# Mutating a minibinder against a GDSL-like lipase

The target is a GDSL-like Lipase/Acylhydrolase family protein from Actinomycetes.

Target sequence: MRRSVLSSCLSTAFAVTLLPLSAPVATAADAESSDSLEYVALGDSYASGVGTGDYIGESGDCRRSELAYPSLAAAEAGAESFAFAACAGAETADVLDGQLAPLSRSTDVVTVSVGGNDAGFVPVVTSCATGGDQACDDAVTEAENYAAEQLPGQLADTYDAIAAEAPEARVGVVGYPRLFELGACLSPLSEFERQRLNEAAETLNRAVSEQARAAGFTFLDVEDDFEGHGACGTQPWINGVSYPIGESYHPNAAGHERGMLPSVVEFLSGAQRTSSVPPSAS

Starting binder: MPDETIIAIYYLPDGEDKDIDDLKDDDLVLITLEDPDGNLRQVLKRQKDLTDEQTEALKDYIRSQQ

Predicted starting complex, target first:
């Protein structure tokens, strides 16, 4: 049974009349919070859980899911504080403008997936699915050029802002999965188009990985974890064309739990082991 | 020699509340076709690019949802 943990509103009572010389009123509160993991999840639809089919109603158009890997990882890691800010359709500018508020000096770990929307991945898939092989090749080439030439600066700015707002956090940048299996498939995408889209995802992941490393962040490569489970596979973890259309070619619930979650849980575990447990007073 | 039969058609625009009377040129439609041998294929088309037969099939599908 998974419930949203609403932090009880604990108004710390200020002893306003006494600035204690050496008696910090917060001593008991510090001891209470000393073992907690504070986790913030940022990014786009691949982090929010578009494609899982089951969404947190309060999240509206962001389409955040309890089946998404951030929710699952927070639960498995026992995160006492979890802020789920990822939002469907987010570009790097949207992360900068609207997702950084939960970050603080007390944030222990952050995950982020962003950049696919900046590169125009939805229009590219649409061009491939409706326009034939030549239109697909042209659209993919344009997106790959964007990922190589413009996206690195946008990612660098986004990662720098995350590091500035959460200077003590370990940051994991979660890559995009392998999308398609090749071979016979009932799909509006030809095998050539599926191969080109897989190559576009590889180019995107390369740009993301390079900028993550340059920022001192950890890149969580999930591409090989999805091998054999792409759309058009016998056991797909990536949706085909879906209703609503926005769920198309996004991880389903199995993709989140089995393809993305293991790397994220391992990453969160490293944060718990290294930073969040104060030394015993013995 | 025809001849593929439309065996499924889906209207894919964002939002479930799309009115049948609000079909737009760029709305995406997924069509499953069957040839006489039973082989299936899918096409994704913009509404403006549908054949007359595909347009009537789309309208029939949307009517059946009301």
């Amino acid at each position: 049974m998974r419930r949203s943990v609403l932090s009880s509103c604990l108004s710390t009572a200020f002893a306003v009349t006494l600035l204690p010389l050496s008696a910090p009123v917060a001593t008991a509160a510090d001891a209470e919070s000393s073992d907690s993991l504070e986790y913030v999840a940022l990014g786009d639809s691949y982090a929010s859980g578009v494609g899982t089919g089951d969404y947190i109603g309060e999240s509206g158009d962001c389409r955040r899911s309890e089946l998404a890997y951030p929710s699952l990882a927070a639960a498995e890691a026992g995160a006492e504080s979890f802020a789920f800010a990822a939002c469907a359709g987010a570009e790097t500018a949207d992360v900068l403008d609207g997702q950084l508020a939960p970050l603080s000096r007390s944030t222990d770990v952050v995950t982020v997936s962003v950049g696919g929307n900046d590169a125009g991945f939805v229009p590219v898939v649409t061009s491939c699915a409706t326009g034939g092989d030549q239109a697909c090749d042209d659209a993919v080439t344009e997106a790959e050029n964007y990922a190589a030439e413009q996206l690195p600066g946008q990612l660098a700015d986004t990662y720098d802002a995350i590091a500035a707002e959460a200077p003590e956090a370990r940051v994991g940048v979660v890559g995009y999965p392998r999308l398609f299996e090749l071979g016979a498939c009932l799909s509006p995408l030809s095998e050539f188009e599926r191969q080109r889209l897989n190559e576009a995802a590889e180019t995107l992941n390369r740009a993301v990985s390079e900028q993550a490393r340059a920022a001192g962040f950890t890149f969580l490569d999930v591409e090989d974890d999805f091998e054999g489970h792409g759309a058009c596979g016998t056991q797909p973890w990536i949706n085909g064309v879906s209703y609503p259309i926005g769920e198309s070619y996004h991880p389903n619930a199995a993709g989140h739990e089995r393809g993305m979650l293991p790397s994220v849980v391992e990453f969160l575990s490293g944060a718990q082991r290294t930073s969040s447990v104060p030394p015993s007073a013995s | 020699m025809p001849d593929e039969t439309i065996i499924a058609i889906y209207y894919l625009p964002d939002g479930e509340d799309k009115d049948i009377d609000d079909l737009k040129d760029d709305d995406l439609v997924l069509i499953t076709l069957e040839d006489p041998d039973g082989n299936l294929r899918q096409v994704l088309k913009r509404q403006k690019d549908l054949t007359d037969e595909q347009t009537e099939a789309l309208k029939d599908y949307i009517r059946s949802q009301q």

All structures and changes in binding described here are computed predictions, not measurements.

## L44H

Q: The starting binder is the reference, meaning the best design so far. What does L44H, in its third strand, do?

A: Predicted binding is far weaker. L44 rests against target A129, T130 and P188, whereas the histidine candidate has no reliable pose. A polar ring probably suits this largely nonpolar patch poorly.

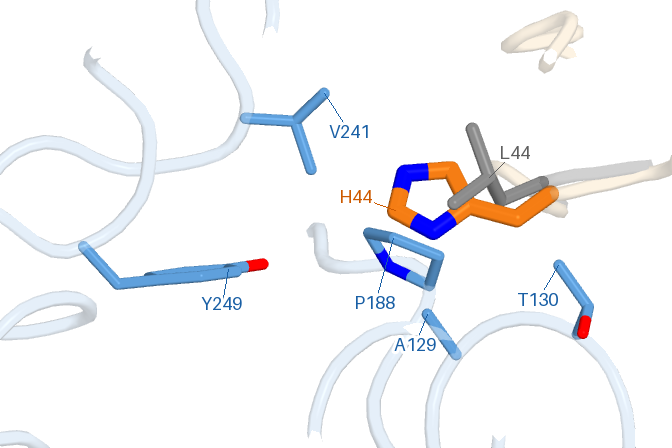
L44H overlaid on the reference pose near target A129, T130 and P188, with the old side chain gray, the new orange and target residues blue. Each close-up shows one of several predicted models, with close polar atoms joined by dashes; only those that persist from model to model count as bonds in the text.

## L40I

Q: How does L40I, in the same strand, fare?

A: Predicted affinity is essentially unchanged, so the reference stays. Both isomers offer a hydrocarbon surface to target L186. Elsewhere, binder P13 settles against target Y243, while binder Q42 loses target S187.

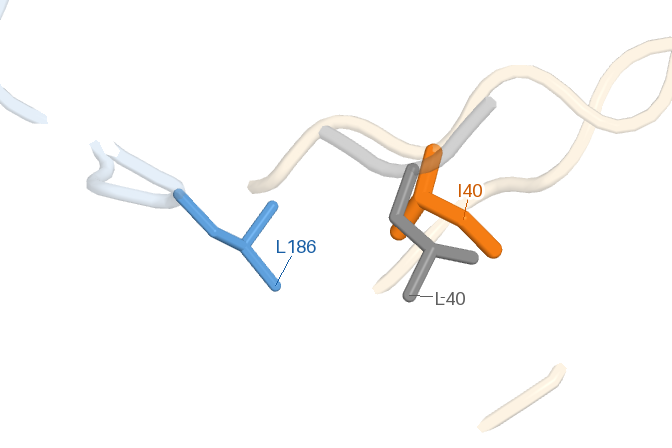
L40I beside target L186.

## E16Y and L40F

Q: What follows from pairing the loop mutation E16Y with L40F?

A: The modelled interface holds about level, and neither is kept. Binder E16 lay against target Y243, and binder L40 against target L186. Their aromatic replacements only graze those partners, suggesting that neither contact is critical.

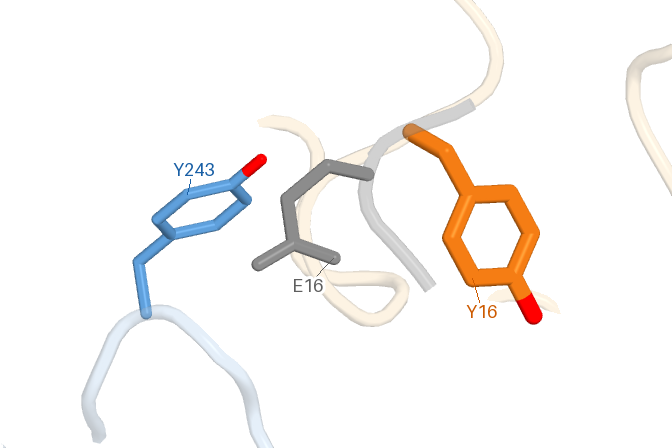
E16Y beside target Y243.

## P13S and L30Q

Q: What happens with P13S in a loop and L30Q in the second strand?

A: Predicted affinity falls sharply, and the binder cannot be placed with confidence. P13 only brushed target Y243, while L30 covered target P188 and V241. A polar amide on that hydrophobic surface is the likelier cause, but the mutations are not separated.

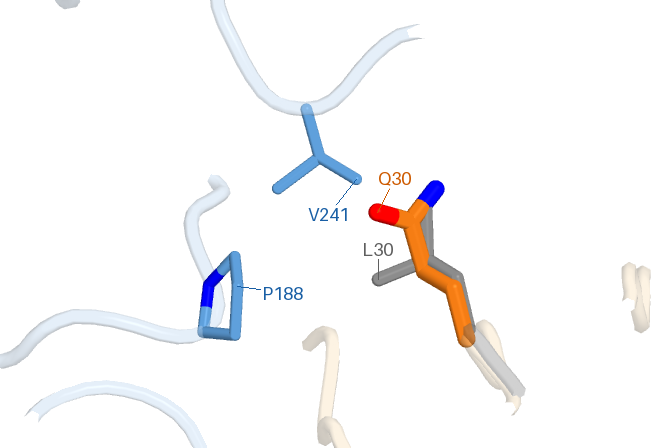
L30Q overlaid on the reference pose near target P188 and V241.

## L28A

Q: What does shortening a second-strand side chain with L28A do?

A: Predicted binding stays much the same, as does the reference. Alanine keeps leucine's contact with target I245 but loses target T126. Binder P13 and K18 now lean on target Y243, perhaps compensating.

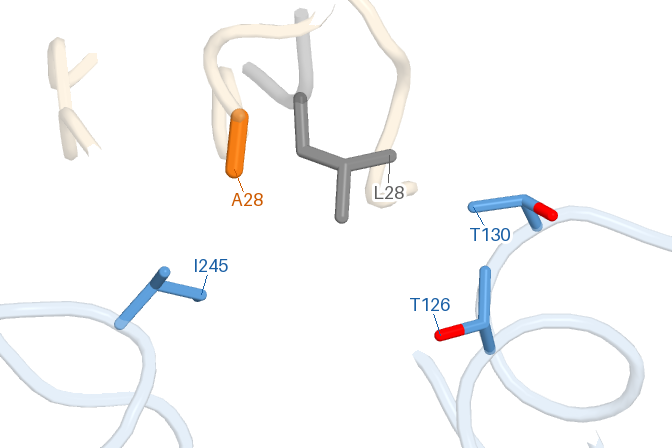
L28A with target T126, T130 and I245.

## L44Y and R46N

Q: How do L44Y and R46N, both in the third strand, fare?

A: The modelled interface deteriorates badly, leaving no dependable pose. R46 only skimmed target T126 and T130, so suspicion falls on position 44. Tyrosine may be too bulky or polar for leucine's place.

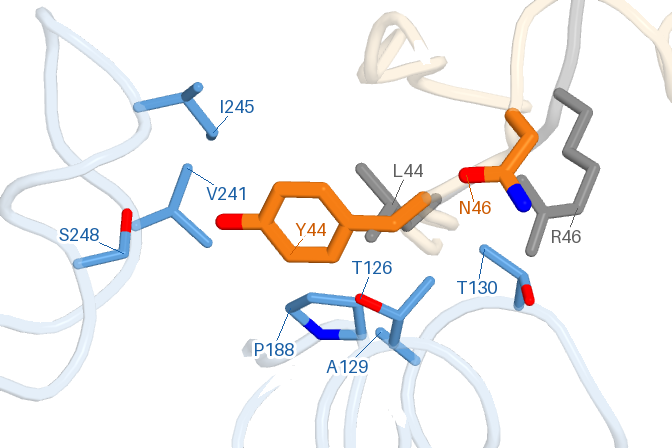
L44Y and R46N near target T126, A129, T130 and P188.

## P13M and D14E

Q: What comes of the adjacent loop mutations P13M and D14E?

A: The modelled interface improves, making this candidate the reference. Binder P13 and D14 made only glancing contact with target Y243 and I245, respectively. Now M13 lies against target I245, while E14 meets target P244 and forms a salt bridge with target R63. Glutamate's extra length plausibly brings the charges together, though either mutation could supply the gain.

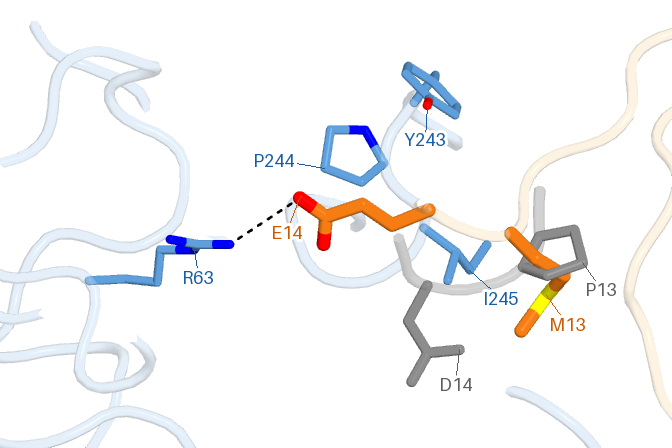
P13M and D14E with target R63, Y243, P244 and I245.

## L44M

Q: What does L44M do to this reference?

A: Predicted affinity rises, and M44 is carried forward. It retains leucine's contacts with target A129, T130 and P188 and adds target V241. A longer, flexible hydrophobic chain appears to fill the patch better, even though binder L12 loses a backbone hydrogen bond to target I245.

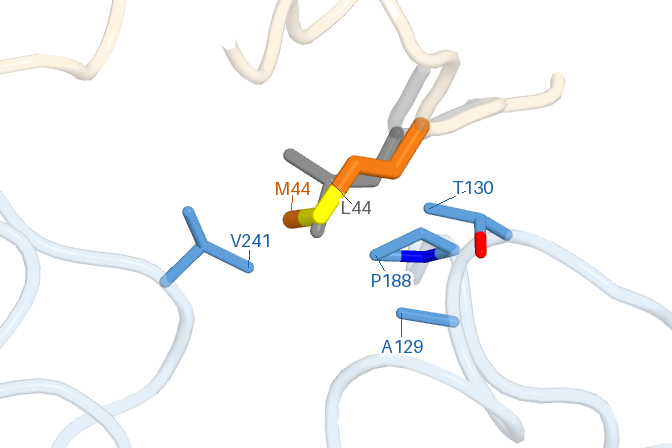
L44M among target A129, T130, P188 and V241.

## L28M

Q: How does the same exchange in the second strand, L28M, turn out?

A: Predicted binding is about equal, so L28 stays. Methionine adds target T130 to the existing contact with target I245, and binder L12 recovers its backbone hydrogen bond. Extra contacts need not bring a gain.

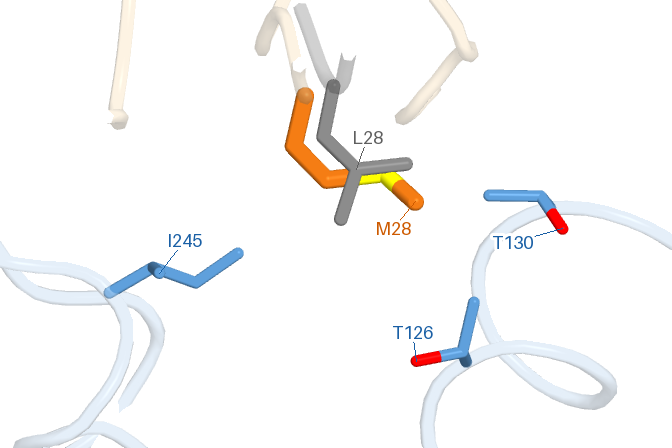
L28M with target T126, T130 and I245.

## M44E and R46Y

Q: What is the effect of M44E with R46Y?

A: Predicted binding is much weaker, with no trustworthy pose. Glutamate would bury a charge where M44 met target A129, T130, P188 and V241, a probable penalty. Replacing the lightly engaged R46 may also contribute.

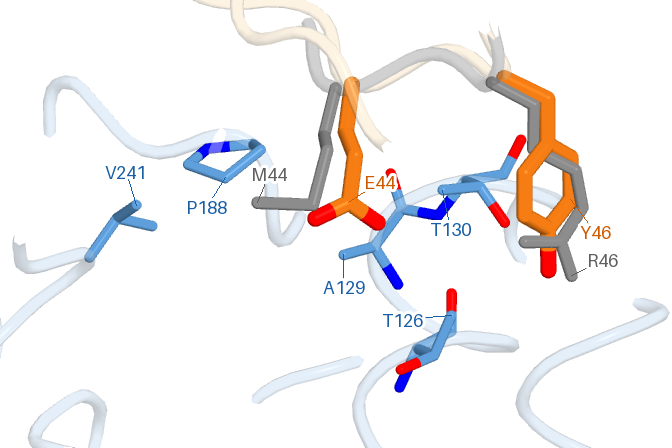
M44E and R46Y overlaid on the reference pose near target T126, A129, T130, P188 and V241.

## L12K, L28F, Q42H and R46E

Q: How does a candidate with L12K, L28F, Q42H and R46E fare?

A: Predicted affinity drops steeply, and the binder's placement becomes uncertain. Loop residue L12 sat against target V241 and I245, where a charged lysine probably fits poorly. However, L28's contact with target I245 and Q42's with target L186, S187 and P188 are also at stake, so no single mutation can be blamed.

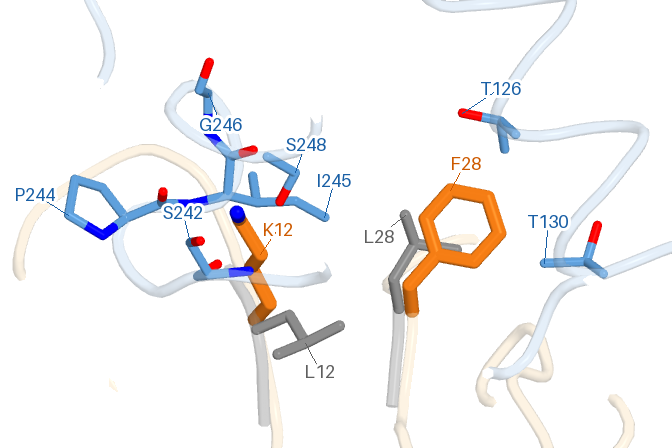
L12K and L28F overlaid on the reference pose near target T126, T130, P244 and I245.

## Y11F and L30F

Q: What do Y11F, in the first strand, and L30F do together?

A: The modelled interface deteriorates greatly. The contacts do not explain why: binder position 11 still grazes target Y243, and position 30 still meets target P188 and V241. The rigid ring at 30 may fit less well, or the hydroxyl at 11 may matter.

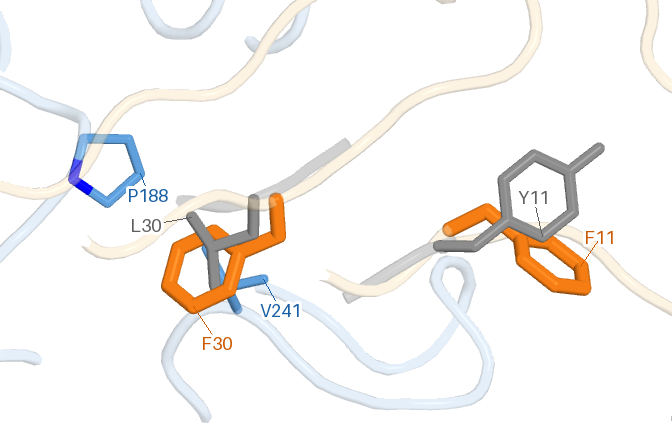
Y11F and L30F, with target P188 and V241.

## Y10M, K18I, L28M and L40P

Q: What results from combining Y10M, K18I, L28M and L40P?

A: Predicted binding is stronger, and all four enter the reference. Binder M10 newly brushes target Y243, position 18 still has no lasting contact, M28 adds target T130, and P40 takes over leucine's contact with target L186. Binder L12 regains its backbone hydrogen bond to target I245, which binder M13 also contacts again. L28M alone made little difference, so the gain seems to need at least one of the others.

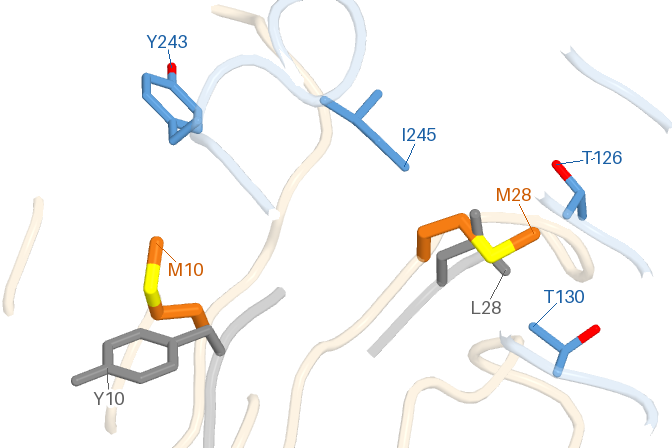
Y10M and L28M with target T126, T130, Y243 and I245.

## M44Q

Q: What does M44Q do on its own?

A: Predicted affinity falls a long way, and no convincing pose remains. Glutamine is close to methionine in length but ends in a polar amide. This suggests that the patch around target P188 and V241 needs hydrophobicity as well as reach.

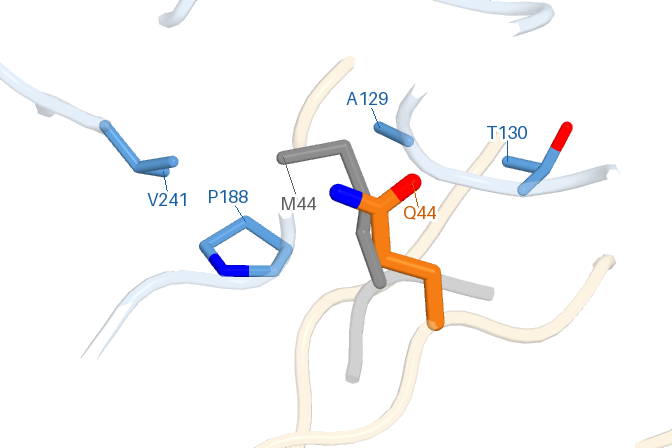
M44Q among target A129, T130, P188 and V241.

## M10F, M28I, L30E and Q42E

Q: How do M10F, M28I, L30E and Q42E fare together?

A: The modelled interface deteriorates severely, and the reference stands. Binder F10 loses the light touch on target Y243, I28 loses target T130, and E30 keeps target V241 but loses P188. Binder E42 retains glutamine's partners. Two new negative charges against a mostly nonpolar surface are a plausible cause, though neither is tested alone.

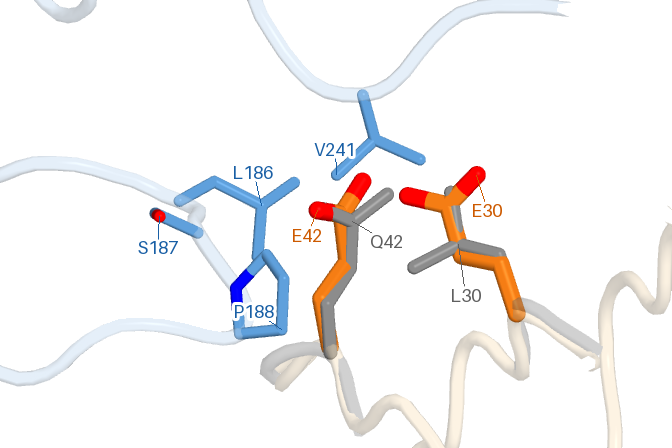
L30E and Q42E with target L186, S187, P188 and V241.

## What this target wants from a binder

The best design carries Y10M, P13M, D14E, K18I, L28M, L40P and L44M. Its interface is confidently modelled, and its predicted binding is far stronger than the starting binder's.

Final binder: MPDETIIAIMYLMEGEDIDIDDLKDDDMVLITLEDPDGNPRQVMKRQKDLTDEQTEALKDYIRSQQ

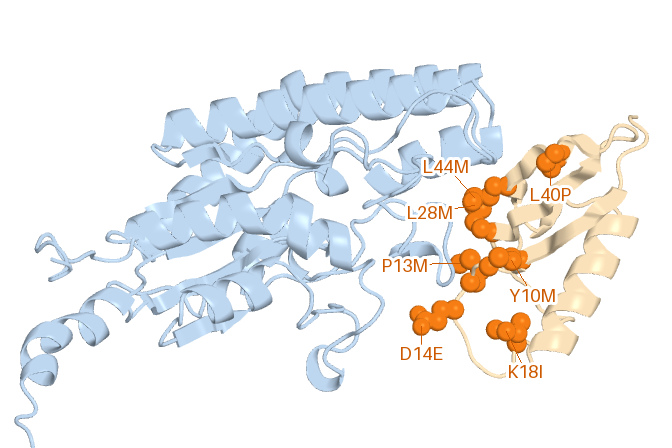
The final complex, with the target pale blue, the binder pale orange and side chains that differ from the start as orange spheres.

The predictions favor a nonpolar, aliphatic core. The clearest case is methionine at binder position 44, against target A129, T130, P188 and V241. They also support keeping binder L30 on target P188 and V241, and binder L12 on target V241 and I245, although these were only changed in combinations.

Around that core, the favored design sets M13 against target I245 and pairs E14 with target R63. It retains Q42 along target L186, S187 and P188, and R46, which now hydrogen-bonds to target T130. Binder positions 28 and 40 tolerate several nonpolar side chains.

The predictions argue against polar or charged residues at position 44 and, less certainly, at 12 and 30. Aromatic rings at 30 or 44 are also best avoided, since they appear only in candidates with much weaker predicted binding.